# Fitting a minibinder to a phosphohistidine phosphatase

A phenylalanine on a surface loop, followed closely by a glycine, marks this site on a phosphohistidine phosphatase from Bacteroidota. Every structure and binding outcome here is a prediction, with no experimental measurement behind it.

Target sequence: MPNLFIMRHGEAANHYEDFNRPLTIKGSIDVGRIGEELLQFDLNKTLIISSTSVRTRETTSILLEKLQAYEITVFFEDKGYLATAEVWFKYLEGINVKEFNTCIIVGHNPGISQLVKNITGETIYMTPATCVKVNLLINEWNEIFAGVGNVNQVCTP

Starting binder, 66 residues: KKKLTAEEIIENFKADFKKNMSFLTHGIKEYEKGKNPELAINAIENVFKMFKSDYEEFIKQLKELQ

Predicted complex (target, then binder):
């Protein structure tokens, strides 16, 4: 069964261009803590799909540092920037489960909170760096549709 | 700050309802295929959680305008 983690980027600082907002020091620390919590899982054959904004790239970089013992592939996707839940669904549907049994989405609200709701029916208030582990009741990523998962764990920093 | 008009609240709810109906229809079709009825039932149950949540938010927003 594929494993899904849906994560909001860490706390971001102000910037005159939203795309370029970096993480705060607190945001970086919080993401590091979430990365350490993720070590409890077997994350070999993991795909991270992240938007291309500064704050999501920095979040992904910190995760990779904490998870360096695992074989992780990262796709940075421009369409993930402020993406809707529907955009993320399309990325998930395209994953080959034999290549990647686990996916971590790193994105932005409200789209990632809506994604959790569309998959599980649960409304989760996702503060920065919150990571939701979803149990998917499917065997292949291309079987994903609304409601096929349940919230397993909500990791908050 | 995010103060919506009654018209906007109603249109948002209608849009969410239409989306939830689409999800429900898909879950029912998956059940009818018979390949994995347990999965389809779980999906349908979770779609009804979405209906409930949207209804509660809709009523809350209307009451806040009073």
């Amino acid at each position: 069964m594929p494993n899904l983690f849906i994560m909001r980027h860490g706390e971001a600082a102000n910037h005159y261009e939203d795309f370029n907002r970096p993480l705060t020091i607190k945001g970086s620390i919080d993401v590091g803590r979430i990365g350490e919590e993720l070590l409890q899982f077997d994350l070999n054959k993991t795909l991270i799909i992240s938007s291309t904004s500064v704050r999501t790239r920095e979040t992904t970089s910190i995760l990779l540092e904490k998870l360096q013992a695992y074989e992780i592939t990262v796709f940075f996707e421009d369409k993930g920037y402020l993406a809707t839940a529907e955009v993320w669904f399309k990325y998930l549907e395209g994953i080959n489960v034999k290549e990647f049994n686990t996916c971590i989405i790193v994105g932005h609200n409200p789209g990632i909170s809506q994604l959790v709701k569309n998959i599980t029916g649960e409304t989760i208030y996702m503060t920065p760096a919150t990571c939701v582990k979803v149990n998917l009741l499917i065997n292949e990523w291309n079987e994903i549709f609304a409601g096929v998962g349940n919230v397993n764990q909500v990791c908050t920093p | 700050k995010k103060k919506l008009t009654a018209e906007e609240i109603i249109e948002n709810f209608k849009a969410d309802f239409k989306k939830n109906m689409s999800f429900l229809t898909h879950g029912i079709k998956e059940y009818e295929k018979g390949k994995n009825p347990e999965l389809a039932i779980n999906a349908i149950e979770n779609v009804f959680k979405m209906f409930k949540s949207d209804y509660e938010e809709f009523i809350k927003q209307l009451k806040e305008l009073q």

In the binder's first helix, H26 and E30 rest against target F145, while F23 meets target N118 and A146. The second helix runs from target L137, past G147, to the stretch from K117 to T123. Each mutant is made from the baseline, the best design so far, and compared with it. All substitutions are in the binder.

## A43R and N46Q

Is A43R with N46Q an improvement or a regression in predicted binding? A large regression. Binder A43 lies against target F145 and G147, and binder N46 hydrogen-bonds to the target backbone at T120, G147 and G149, as well as to N150. The mutant cannot be placed reliably. Longer side chains may crowd this close fit, though neither substitution can be blamed alone.

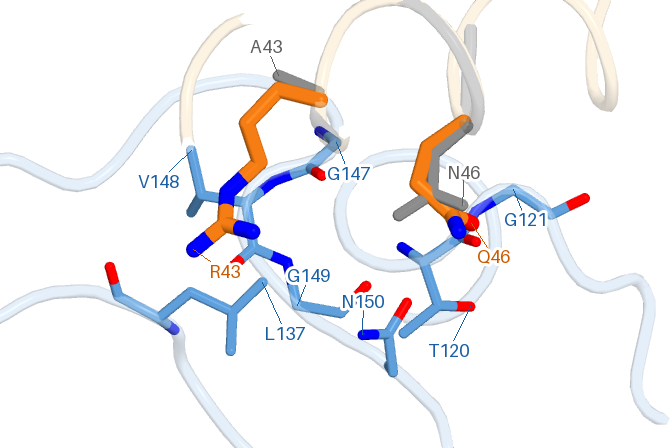
A43R and N46Q are laid onto the earlier pose, old side chains gray and new ones orange, with target residues including T120, G147 and N150 in blue. Each close-up shows one of several predicted models, with close polar atoms joined by dashes; only those that persist from model to model count as bonds in the text.

## F23N and K49D

Does F23N with K49D help, hurt or make no difference? It is predicted to hurt. The binder gives up an aromatic ring against target N118 and A146, and a salt bridge to target E122. No dependable pose emerges, but lost packing or repulsion between acids could be responsible.

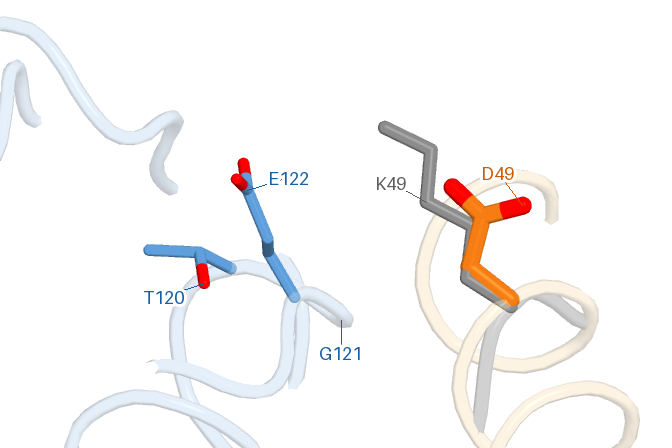
K49D is shown with target T120, G121 and E122.

## K1M and M50I

True or false: K1M with M50I boosts predicted affinity? True, and both enter the baseline. Binder position 1 has no steady target contact either way. Isoleucine at 50 touches target K117, N118 and G121, as methionine does. Elsewhere, binder S53 gains a hydrogen bond to target K117, and binder N42 loses its bond to target N150. Location makes M50I the likelier cause, but this pair does not isolate it.

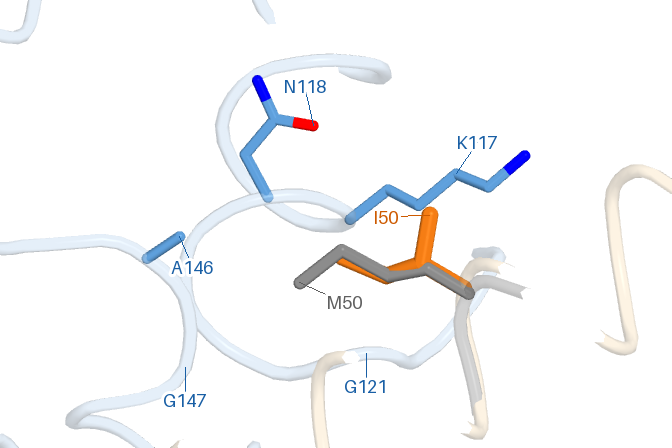
M50I is shown with target K117, N118 and G121.

## E30D

Is E30D a step forward or back for modelled binding? A long step back. Binder E30 lies against target F145, and with aspartate the complex has no trustworthy arrangement. The charge is unchanged, which suggests that glutamate's extra reach or greater preference for helices matters.

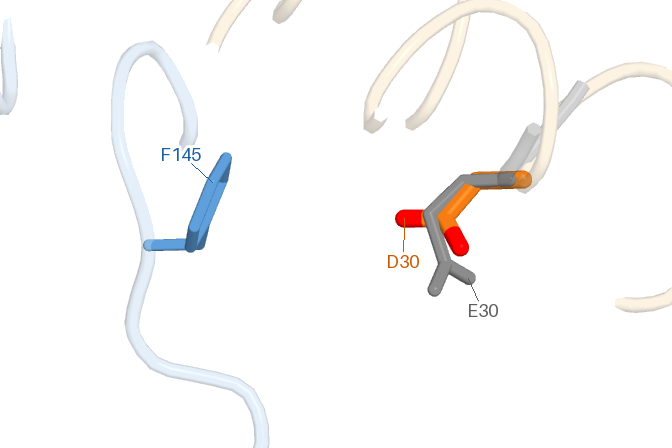
E30D is shown beside target F145.

## I50M

Is I50M helpful, harmful or neutral? Harmful, by prediction. Methionine still meets target K117, N118 and G121, but the bond from binder S53 to target K117 disappears. Because binder M1 stays in place, this reversal supports crediting the earlier gain to isoleucine, whose shorter, less flexible side chain may fit more easily.

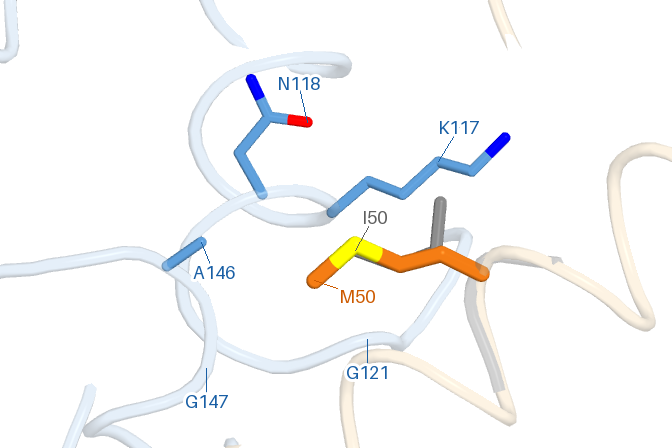
I50M appears with target K117, N118 and G121.

## L39Y and A43W

True or false: L39Y with A43W strengthens binding? False; predicted affinity falls steeply. Binder L39 nestles among target L137, I138 and V148, and binder A43 faces target F145 and G147. The mutant finds no convincing placement. The large rings probably lack room, although their effects cannot be separated.

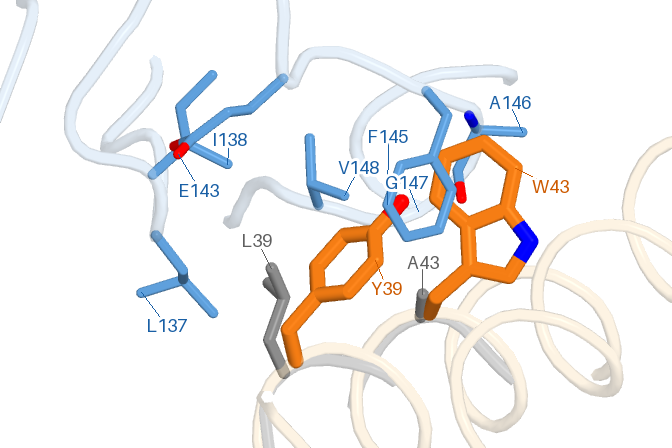
L39Y and A43W are overlaid on the earlier pose near target L137, I138, F145 and G147.

## H26S and L39I

Does H26S with L39I improve on the baseline or fall behind it? Neither; its predicted binding is on par, and the baseline stands. Serine at 26 loses histidine's contact with target F145. Isoleucine at 39 keeps target L137 but lets go of I138 and V148. Those lost contacts appear dispensable, at least in this combination.

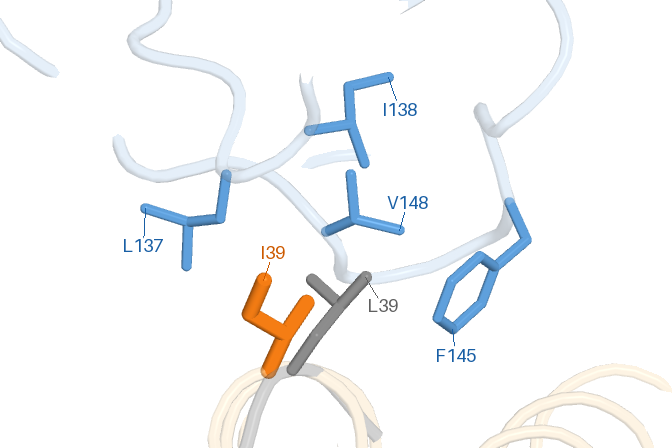
L39I is shown with target L137, I138, F145 and V148.

## A43S

Does A43S help, hurt or leave binding alone? It hurts predicted binding badly. Serine adds only a hydroxyl where alanine meets target F145 and G147, yet the binder's placement becomes uncertain. Glycine lets a helix approach closely, so this spot plausibly offers neither space nor a hydrogen-bond partner for a polar group.

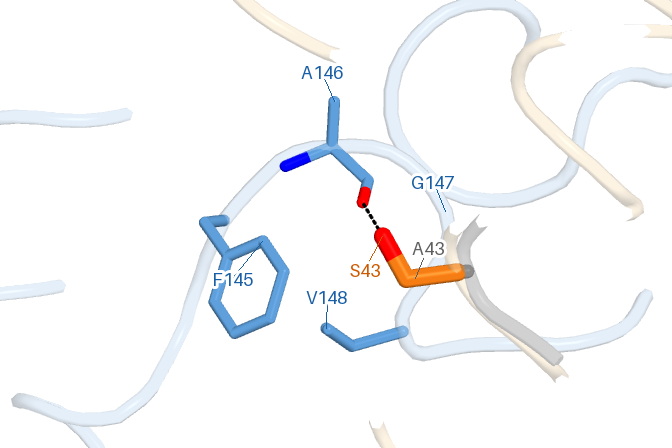
A43S appears beside target F145, A146, G147 and V148.

## N42T

True or false: N42T raises expected affinity? True, by a wide margin, and T42 joins the baseline. Asparagine rests on target L137 and hydrogen-bonds to the backbone of G147, whereas threonine only grazes both. Binder L39 also loses target I138, and binder S53 loses its bond to target K117. These thinner contacts do not explain the gain.

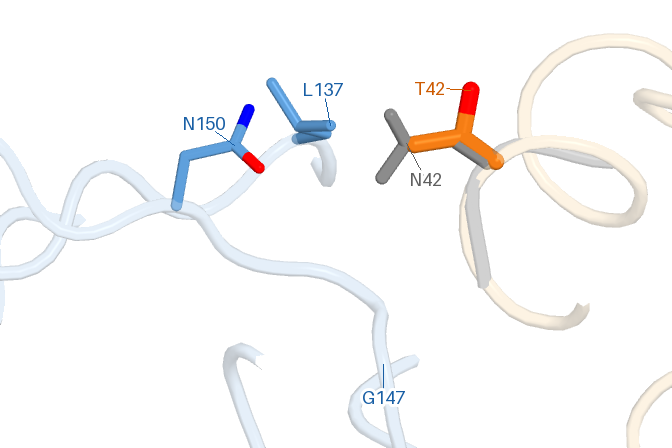
N42T is shown with target L137, G147 and N150.

## K49S and I50H

Is K49S with I50H an advance or a setback? A severe setback in computed binding, leaving no reliable pose. Serine cannot form lysine's salt bridge to target E122, and histidine brings a bulky polar ring to the place where isoleucine meets target K117, N118 and G121. Either change, or both, could account for the drop.

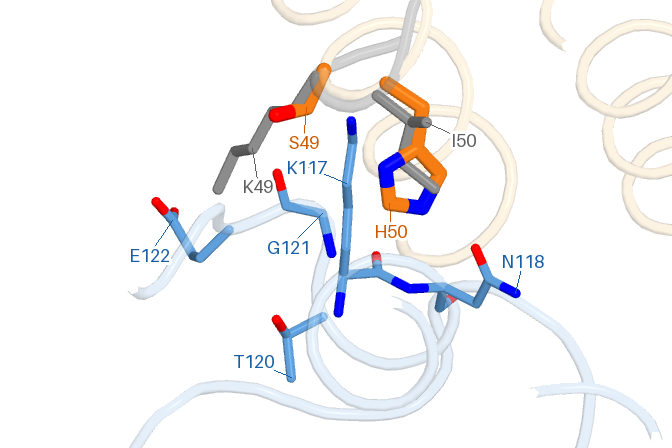
K49S and I50H are laid onto the earlier pose near target K117, N118, G121 and E122.

## I50S

How does I50S rate: helpful, harmful or neutral? Neutral in the prediction, so I50 stays. Serine loses target N118 and merely brushes K117 and G121. Binder N46 gains a hydrogen bond to target N150, while binder S53 switches its bond from target T123 to K117. These adjustments may offset the lost packing, so a hydrophobic side chain seems optional here.

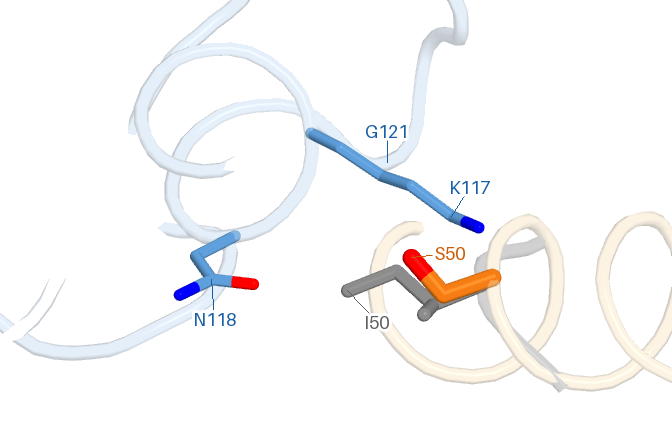
I50S appears with target K117, N118 and G121.

## V47I

True or false: V47I tightens modelled binding? True, and I47 is carried forward. Both side chains reach from the second helix to target A146. Isoleucine's extra carbon may fill the space beside that small nonpolar residue more snugly, without adding a new partner.

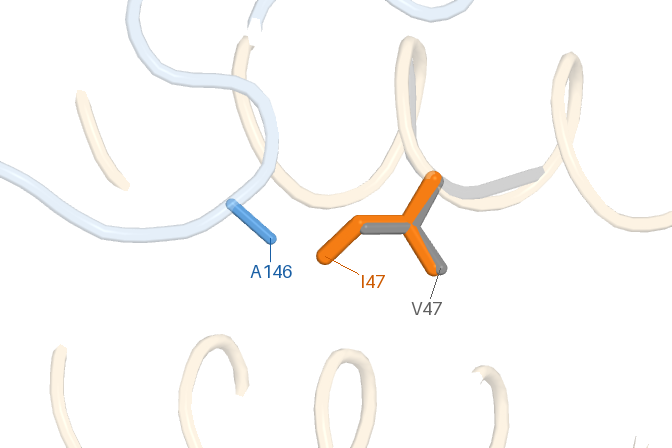
V47I is shown beside target A146.

## E30H

Is E30H an improvement or a regression? A large predicted regression. Histidine still lies against target F145, binder L39 regains target I138, and binder N46 adds a hydrogen bond to target N150. The contacts leave the loss unexplained. Together with E30D, it suggests that glutamate's combination of length and charge suits this position.

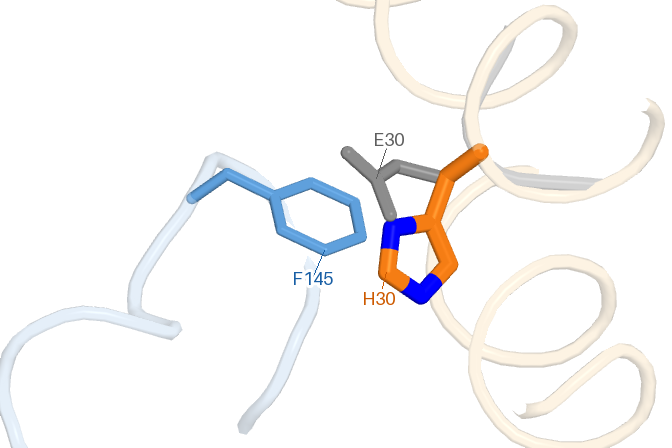
E30H is shown beside target F145.

## L39F and T42Q

Does L39F with T42Q help, hurt or change nothing? It hurts computed binding. Phenylalanine keeps target L137 and trades V148 for target M1 and I138, while glutamine leans on target L137 more than threonine does. Binder K35 gains a salt bridge to target E143, and binder N46 a bond to target N150. The added contacts do not account for the decline, and neither substitution is tested alone.

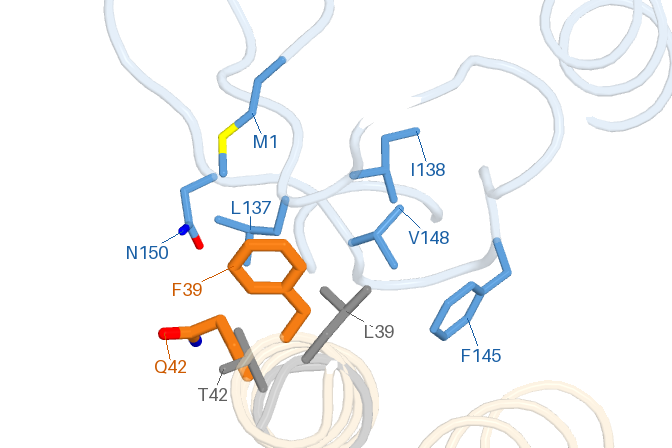
L39F and T42Q appear with target M1, L137, I138 and V148.

## T42H

True or false: T42H boosts affinity? False; predicted affinity stays about level, and T42 remains. Where threonine only skims the target, histidine rests on L137 and hydrogen-bonds to N150. Binder N46 also gains a bond to the backbone of target T120. Since this larger residue does about as well, small size alone cannot explain threonine's advantage over asparagine.

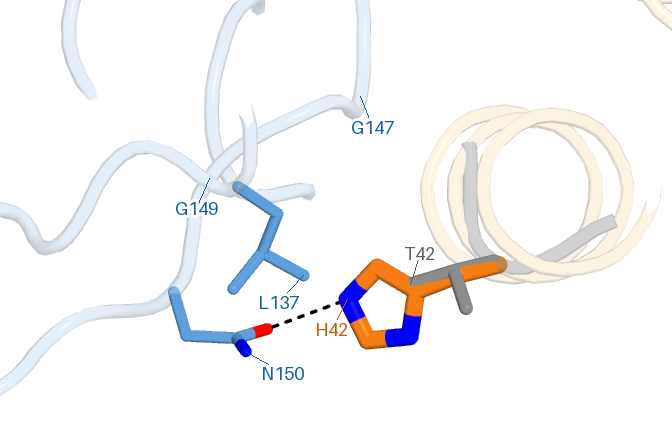
T42H is shown with target L137, G147, G149 and N150.

## I47V and I50M

Does I47V with I50M move predicted binding forward or back? Back. Valine only grazes target A146, where isoleucine sits firmly. Methionine keeps target K117, N118 and G121, and binder L39 picks up target F145. The decline agrees with the earlier single substitutions, which favor isoleucine over each of these residues.

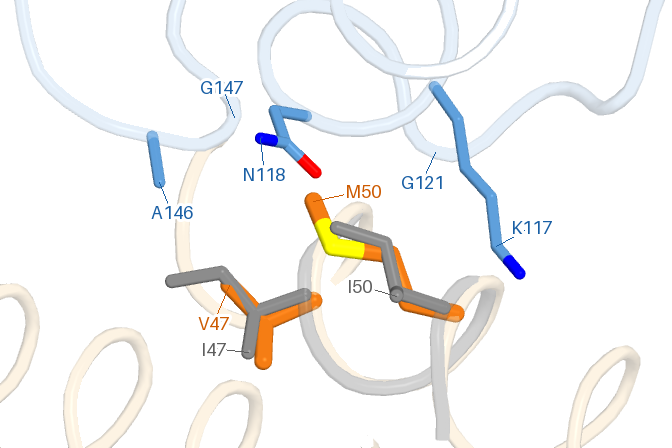
I47V and I50M appear with target K117, N118, G121 and A146.

## The resulting design

The best design carries K1M, N42T, V47I and M50I. Its predicted binding is far better than that of the starting binder, and its interface is modelled with confidence.

Final sequence: MKKLTAEEIIENFKADFKKNMSFLTHGIKEYEKGKNPELAITAIENIFKIFKSDYEEFIKQLKELQ

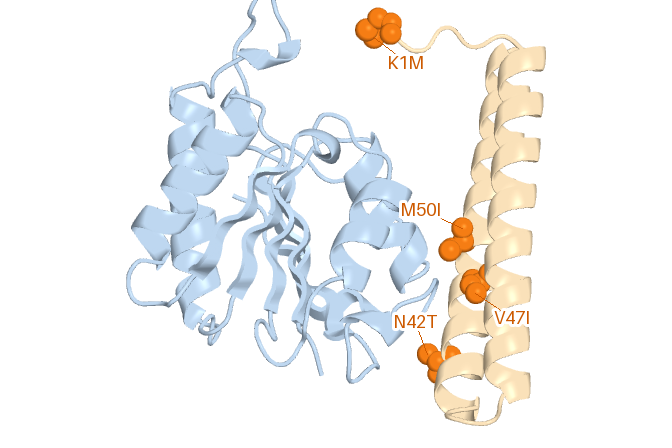
The whole final complex shows the target in pale blue and the binder in pale orange, with side chains that differ from the start as orange spheres.

## What this target wants

The predictions favor a close fit around target F145, A146 and G147, with glutamate at binder position 30, alanine at 43 and isoleucine at 47. At binder position 42, threonine does far better than asparagine, and histidine roughly matches threonine. At 50, isoleucine beats methionine, while serine performs comparably to isoleucine.

The favored design also keeps binder F23 against target N118 and A146, and the amide of binder N46 bonded to the target backbone at G147 and G149. Binder K49 and D54 pair with the opposite charges of target E122 and K117, and binder S53 bonds to target T123. None of these binder residues is changed alone, so their individual worth remains an inference. Binder positions 26 and 39 appear more forgiving, accepting serine and isoleucine together.

The predictions argue against aspartate or histidine at 30, and against bulk or polarity at 43, where even serine is costly. They also disfavor the double mutants that put an aromatic ring at 39 or remove lysine from 49. Extra contacts alone are a poor guide to predicted binding at this site.